# Shaping a nanobody against a Flavobacteriales thioesterase

The target is a thioesterase from Flavobacteriales, or possibly one domain of it, and the binder is a nanobody. Every structure and every effect on binding described here comes from computation, not experiment.

Target sequence: MINTPNPKDIVEAMLKNDHFSKWLKVDLIEISIGKCKLGLTVTQLMLNGFNIAHGGISYSLADSCLAFAANSYGFKCVSIETSIEHKIKVTQNEYLIAEAKEIKRDEKIARYDVHVTNKENQLVAYFKGTVHISTKKWELQ

Starting nanobody: QVQLQESGGGLVQAGGSLRLSCAASGSVSRFAIMTWYRQAPGKQREWVATMYSSGYTEYASSVEGRFTLSRDNAKNTVYLQMNSLKPEDTAVYYCNLKQFSDSYWGQGTQVTVSS

Backbone model:
């Protein structure tokens, strides 16, 4: 009998060889089925030439948040479309929080909104993503 | 699973200092988030400070500037250094460890600040 892996086991497997997420020093604040909250401190290495955070930082945090939430059901998911709106510039030493909210899920597709906020609870970026849900399951030991 | 042991509480005069420790044992994840709460008699439990796995910290406004979190990852222990203590800091201080969807609590340590 094969047990469906818990969300934590799936996220640990996704992170095992993820050197990019280790470089980002992502905090895993919450993970459960269809739900994920991640945190990140903006470092000097994440700044662009104007001394503000590279847009890819908010994108990367939100993208991982989507991926963990979508895969947490136990089926392998791949992103097919994502978009991001940058609302507020982000500076060094700010703490960003991404929270994924599942908007719709059926057998083949799921849609997520990911809000990226600062510690003042202001919306820094708004991320949307659509994933394809494959029939392949996570099989972890 | 995970067991938490608080220590370092006691009686101290106003203006004094105490250092609380929260030692975690068992299956502690590298993503564990450790939080201090406190509860004074007749009041609701209130959030004091949080240490995220990355080392990011945040504090309740009532203690910011006076309380400092630190940790020893080798010992899975978080410390709360409490300076400039006031009588209103009198409470039982509780340590919480949250990892994934699991939450664990210690039994608390009493801090009493006399005027």
């Amino acid at each position: 009998m094969i047990n469906t892996p818990n969300p934590k086991d799936i996220v640990e497997a996704m992170l095992k060889n993820d050197h990019f997420s280790k470089w980002l020093k992502v905090d895993l604040i919450e993970i459960s089925i269809g739900k994920c909250k991640l945190g990140l401190t903006v470092t000097q290495l994440m700044l662009n030439g104007f001394n503000i955070a590279h847009g890819g930082i908010s994108y990367s945090l939100a993208d991982s948040c989507l991926a963990f939430a979508a895969n947490s059901y136990g089926f392998k998911c791949v992103s097919i479309e994502t978009s991001i709106e940058h609302k507020i510039k982000v500076t060094q030493n700010e703490y960003l929080i991404a929270e994924a909210k599942e908007i719709k899920r059926d057998e083949k597709i799921a849609r997520y909104d990911v809000h990226v906020t600062n510690k003042e609870n202001q919306l820094v970026a708004y991320f949307k993503g659509t994933v394809h849900i494959s029939t392949k399951k996570w099989e972890l030991q | 699973q995970v067991q938490l042991q608080e220590s370092g509480g006691g009686l101290v005069q106003a203006g004094g200092s105490l250092r609380l420790s929260c030692a975690a044992s068992g299956s502690v994840s590298r993503f564990a988030i450790m939080t201090w709460y406190r509860q004074a008699p007749g009041k609701q439990r209130e959030w004091v400070a949080t240490m995220y796995s990355s080392g990011y910290t945040e504090y309740a406004s009532s203690v910011e500037g006076r309380f400092t979190l630190s940790r020893d990852n080798a010992k899975n222990t978080v410390y709360l250094q409490m300076n400039s203590l006031k009588p209103e800091d009198t409470a039982v201080y509780y340590c919480n460890l949250k990892q994934f969807s699991d939450s664990y609590w210690g039994q608390g340590t009493q801090v009493t600040v006399s005027s």

Residues are numbered sequentially along each chain, not by an antibody scheme.

The starting design engages the target with all three binding loops. In CDR1, Phe31 rests against the target's Leu15 and Leu28. In CDR3, Phe100 lies between the target's helical Lys8 and Glu12 and its strand residues Leu28 and Ile31.

In CDR2, Ser53 and Ser54 hydrogen-bond to the target's Asp27 through backbone and side chain. The binder's Tyr52 leans on the target's Asp27 and Ile29, its Tyr56 meets Tyr95 and Lys119, and its Glu58 forms a salt bridge with Lys119.

Each candidate carries one binder mutation and is compared with the working design, the best found up to that point.

## The helix and the neighbouring strand

What does mutating Phe100 to Tyr do to affinity for the target?

Prediction: It raises it. The ring keeps its contacts with the target's Lys8, Leu28 and Ile31, and simple packing against Glu12 becomes a hydrogen bond. A ring tipped with a hydroxyl seems well suited to this greasy patch with an acidic edge. Elsewhere, the binder's Arg30 gains a salt bridge to Glu12, Phe31 also reaches Glu12, and Tyr52 meets the target's Tyr95. This candidate becomes the working design.

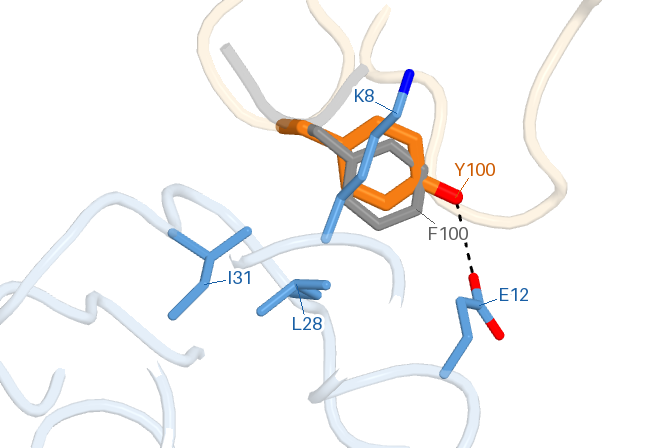
Phe100 to Tyr, with the old side chain in gray, the new one in orange, and the target's Lys8, Glu12, Leu28 and Ile31 in blue. Throughout, dashed lines are the polar contacts of just the one model drawn; the text counts only contacts that most of the models share.

Should we worry that Ser53 to Pro might damage binding?

Prediction: Yes, binding worsens. Serine hydrogen-bonds to the target's Asp27, whereas proline only grazes it. Proline has neither a hydroxyl nor a backbone NH to offer the carboxylate, which probably explains the loss.

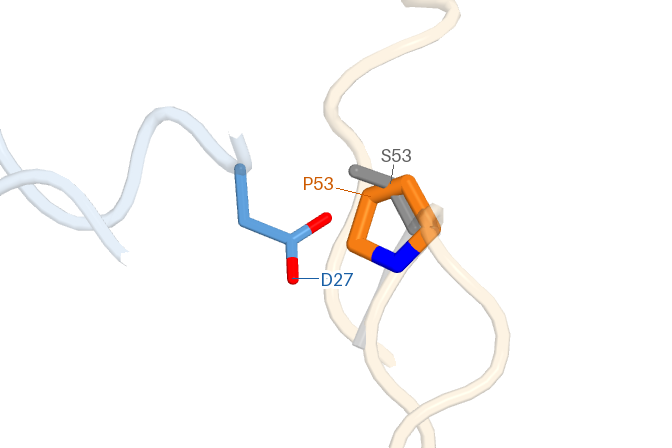
Ser53 to Pro, beside the target's Asp27.

Is Tyr52 to Lys an improvement on the working design?

Prediction: No, it is a long step backward. Lysine still touches the target's Asp27 and Tyr95, but it loses Ile29 and forms no salt bridge with the aspartate. The binder's Tyr56 and Glu58 also let go of Lys119. A flexible, charged chain is probably a poor substitute for a ring over the hydrophobic Ile29.

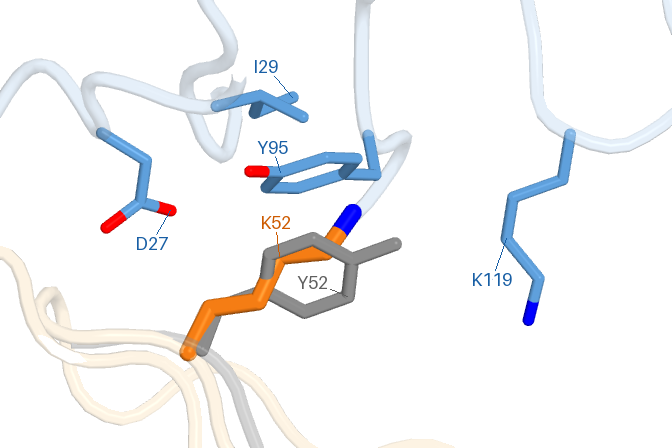
Tyr52 to Lys, with the target's Asp27, Ile29, Tyr95 and Lys119.

Where does Tyr100 to Trp belong: stronger binder, weaker binder or no change?

Prediction: A much weaker binder. Tryptophan covers the same target residues and adds Val11, but the hydrogen bond to Glu12 disappears. So do the links from the binder's Arg30 and Phe31 to Glu12, and from Tyr52 to Tyr95. The larger ring may keep the surrounding loops from settling.

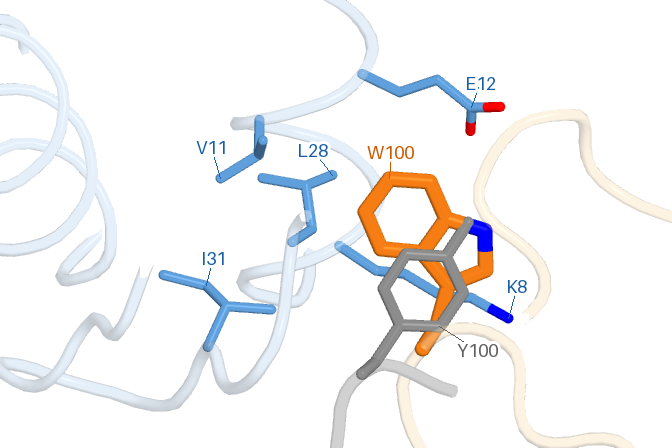
Tyr100 to Trp, with the target's Lys8, Val11, Glu12, Leu28 and Ile31.

## Around the target's Glu12 and Ile29

Gain, loss or no change from Ser29 to Lys?

Prediction: Loss. The serine only brushes the target's Glu12, and lysine, despite its complementary charge, finds no lasting partner. The binder's Phe31 slips off Glu12 and Tyr52 off Tyr95, suggesting that the longer side chain disturbs how the nanobody sits.

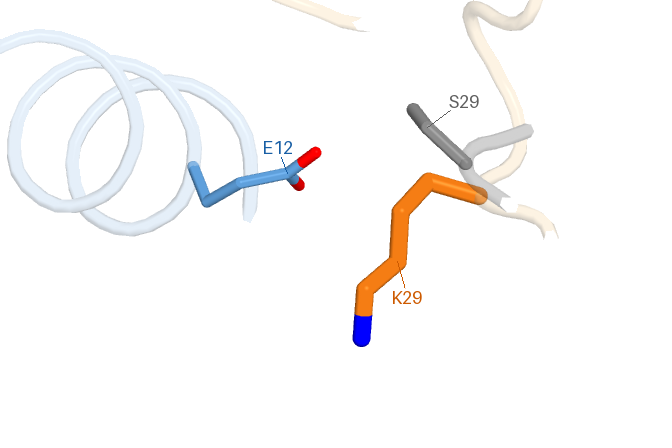
Ser29 to Lys, near the target's Glu12.

If the working design acquires Tyr100 to Thr, which way does binding move?

Prediction: Sharply downward, most likely. Threonine still touches the target's Lys8 and Ile31, but gives up Leu28 and the hydrogen bond to Glu12. The binder's Arg30 loses its salt bridge, and Tyr52 leaves Tyr95. A hydroxyl seems of little use without a ring to carry it far enough and fill the space.

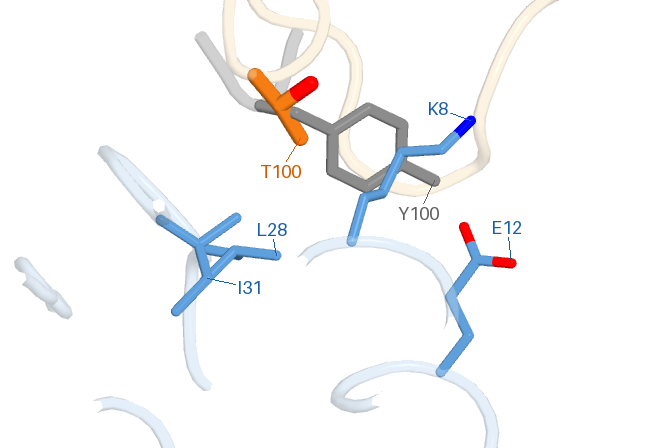
Tyr100 to Thr, with the target's Lys8, Glu12, Leu28 and Ile31.

What does Tyr52 to Phe do to affinity?

Prediction: Nothing meaningful. Phenylalanine stays on the target's Ile29 while dropping Asp27 and Tyr95, and the binder's Tyr56 and Glu58 part from Lys119. Lysine at this position also lost the Lys119 contacts, so the comparison points to the ring on Ile29 as what matters. With no gain, the working design keeps Tyr52.

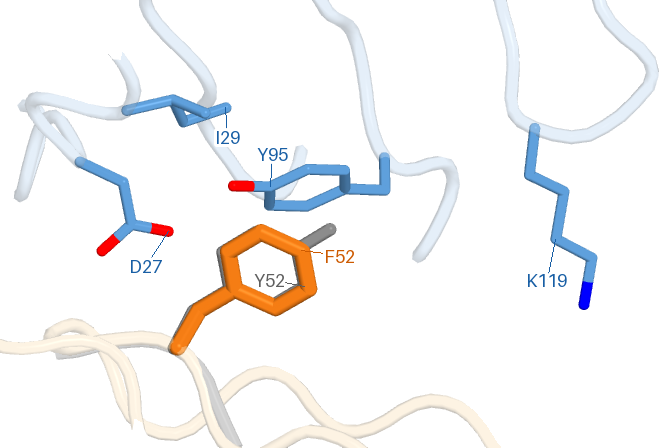
Tyr52 to Phe, with the target's Asp27, Ile29, Tyr95 and Lys119.

Is there reason to fear that Arg30 to Ala will hurt binding?

Prediction: Yes, it weakens. Arginine's salt bridge to the target's Glu12 goes, alanine makes no stable contact, and the neighbouring Phe31 also loses Glu12. A methyl group probably leaves this acidic spot without a useful polar neighbour.

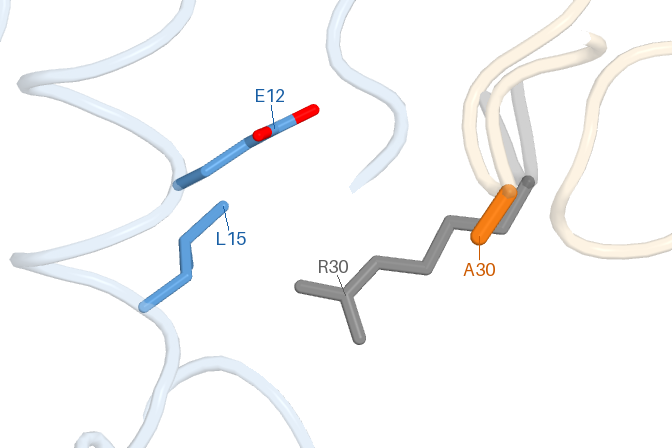
Arg30 to Ala, with the target's Glu12 and Leu15.

Does Arg30 to Trp improve on the working design?

Prediction: No, it is a large setback. Instead of pairing with the target's Glu12, tryptophan lies against Leu15, Ser21 and Lys22 and hydrogen-bonds to the Leu15 backbone. The whole nanobody shifts. The backbone of its Tyr100 now hydrogen-bonds to Lys8 and Glu12, and that of Ser101 to Asp9.

Meanwhile, the binder's Phe31 leaves the target's Leu28, Ile33 leaves Ile29, and Tyr52 leaves Tyr95. The new contacts apparently cannot repay the lost packing on the strands.

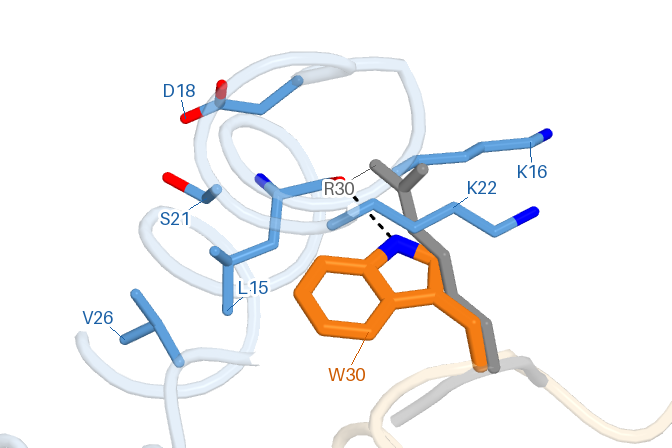
Arg30 to Trp, with the old binder laid onto the new pose and the target's Leu15, Lys16, Asp18, Ser21, Lys22 and Val26 drawn.

Is Ser29 to Glu a stronger binder, a weaker one, or neither?

Prediction: A weaker one. Where serine skimmed the target's Glu12, glutamate forms a salt bridge with Lys8. However, the binder's Tyr52 loses Tyr95 and Glu58 loses Lys119. Since both charges fare worse at position 29, a small, neutral residue may simply fit better.

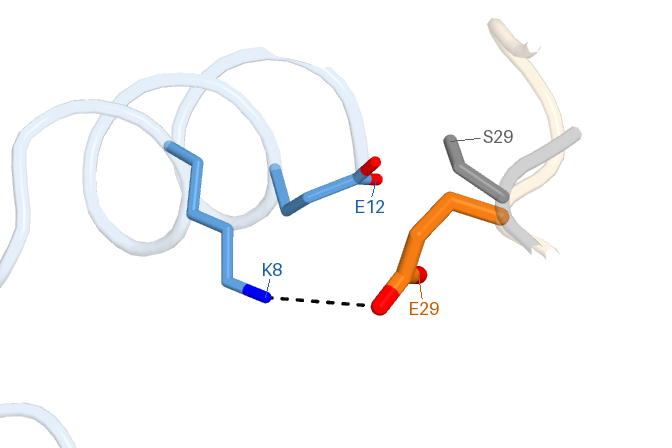
Ser29 to Glu, with the target's Lys8 and Glu12.

## The Asp27 strand and the CDR3 patch

Does Tyr52 to Glu bring a gain, a loss or no change?

Prediction: A large loss. The model cannot place this candidate reliably, so its contacts are unknown. Removing the ring from the target's Ile29 and Tyr95 while putting a negative charge near Asp27 is a plausible cause.

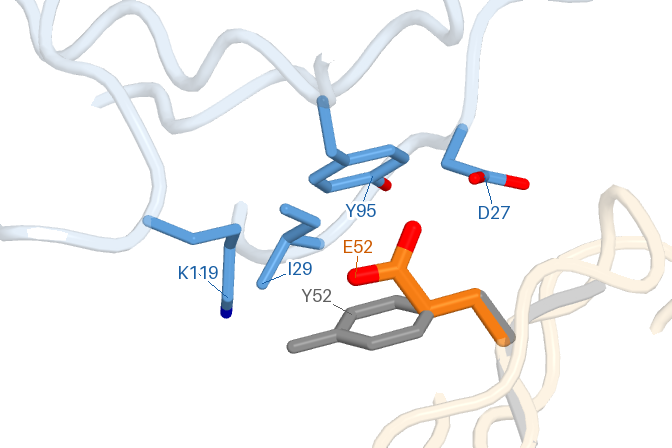
Tyr52 to Glu, with the variant laid onto the earlier design's pose and the target's Asp27, Ile29, Tyr95 and Lys119 drawn.

Suppose the working design takes on Ser54 to Lys: where does binding go?

Prediction: Probably far down. Again there is no trustworthy pose, so any explanation is tentative. Serine hydrogen-bonds to the target's Asp27 at close range, and a long lysine may be unable to reproduce that geometry despite its attractive charge.

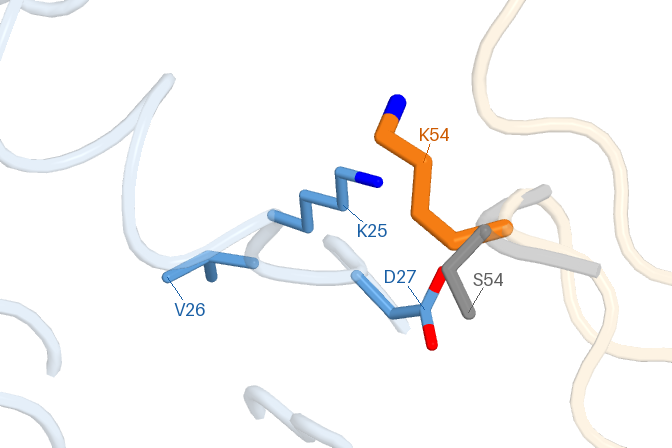
Ser54 to Lys, with the target's Lys25, Val26 and Asp27.

How does Tyr100 to Leu affect affinity?

Prediction: It lowers it greatly, and the binding arrangement becomes uncertain. Leucine is greasy enough for the target's Leu28 and Ile31, but it lacks tyrosine's flat face and its hydroxyl for Glu12. Hydrophobicity alone seems insufficient here.

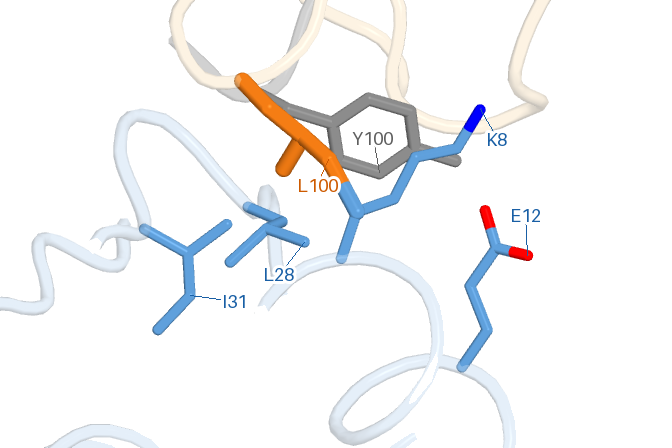
Tyr100 to Leu, with the target's Lys8, Glu12, Leu28 and Ile31.

## From the helix across to the target's Lys119

Should we be concerned about Arg30 to His?

Prediction: No, it seems to leave binding alone. The salt bridge to the target's Glu12 dwindles to a faint touch, so that bridge is evidently dispensable. Unlike alanine or tryptophan, histidine leaves the other contacts intact, perhaps because it is polar and moderately sized. The working design keeps Arg30.

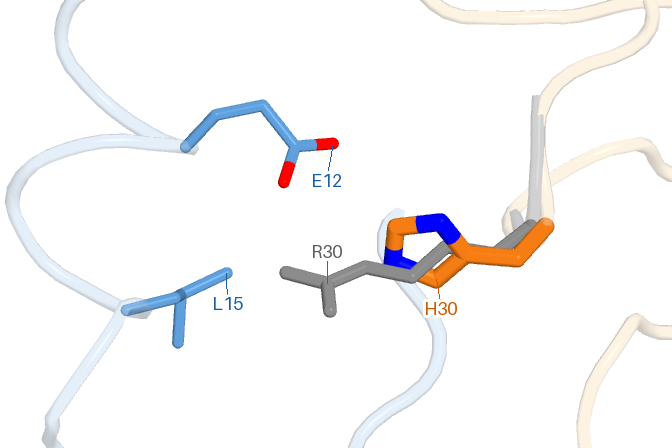
Arg30 to His, with the target's Glu12 and Leu15.

Is Glu58 to Asn better than the working design?

Prediction: Yes, an improvement. Glutamate's salt bridge with the target's Lys119 gives way to a glancing contact, and the binder's Tyr56 also leaves that lysine. These contacts do not explain the gain, though exposed salt bridges often contribute little because water competes for both partners. Asn58 joins Tyr100 in the working design.

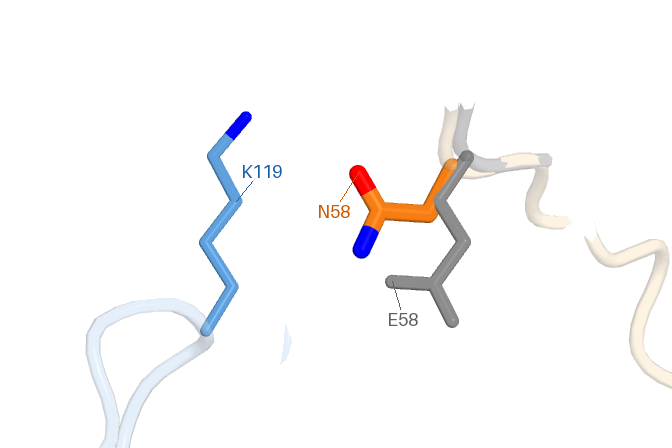
Glu58 to Asn, beside the target's Lys119.

Which bin fits Tyr100 to Asn: stronger, weaker or unchanged?

Prediction: Much weaker. Asparagine retains only the target's Lys8, losing Leu28, Ile31 and the hydrogen bond to Glu12, while the binder's Tyr52 comes off Tyr95. The amide is probably too short and polar to span the patch.

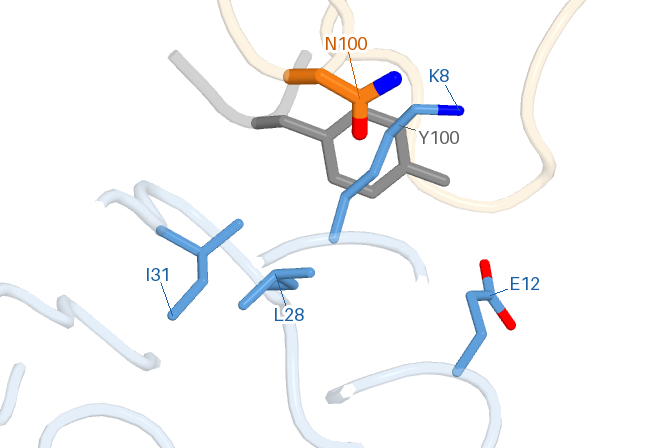
Tyr100 to Asn, with the target's Lys8, Glu12, Leu28 and Ile31.

## What the target wants

The best design overall combines Phe100 to Tyr with Glu58 to Asn. It is predicted to bind far better than the start, and its modelled interface is moderately confident.

Final nanobody: QVQLQESGGGLVQAGGSLRLSCAASGSVSRFAIMTWYRQAPGKQREWVATMYSSGYTNYASSVEGRFTLSRDNAKNTVYLQMNSLKPEDTAVYYCNLKQYSDSYWGQGTQVTVSS

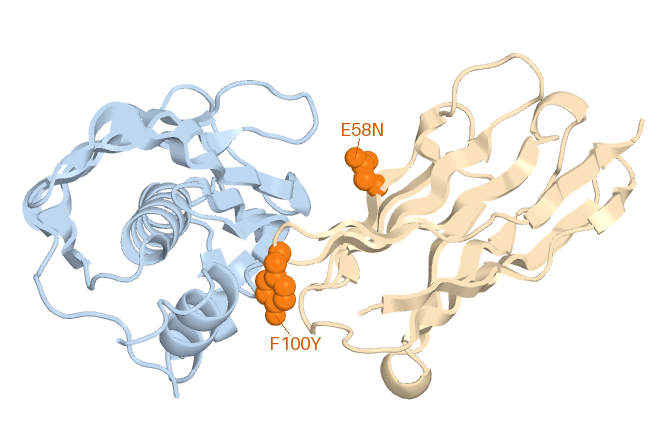
The whole final complex, with the target in pale blue, the binder in pale orange, and the side chains that differ from the start as orange spheres.

The predictions favor tyrosine at binder position 100, its ring against the target's Lys8, Leu28 and Ile31 and its hydroxyl available to Glu12. Phenylalanine does less well, and bulkier or non-aromatic replacements do much worse.

In CDR2, they favor an aromatic ring at 52, either tyrosine or phenylalanine, over the target's Ile29, and serines at 53 and 54 to hydrogen-bond with Asp27. Neutral asparagine is preferred to glutamate at 58, where the salt bridge to Lys119 appears unnecessary.

In CDR1, they favor a small serine at 29 and arginine or histidine at 30, near the target's Glu12. The binder's Phe31, Ile33 and Tyr56 supply further packing on the helix and strands, although none is tested by mutation.

The predictions argue against charges at binder positions 29 and 52, alanine or tryptophan at 30, proline at 53 and lysine at 54. Across this site, they reward a close fit of rings and hydrogen bonds more than an added charge or extra bulk.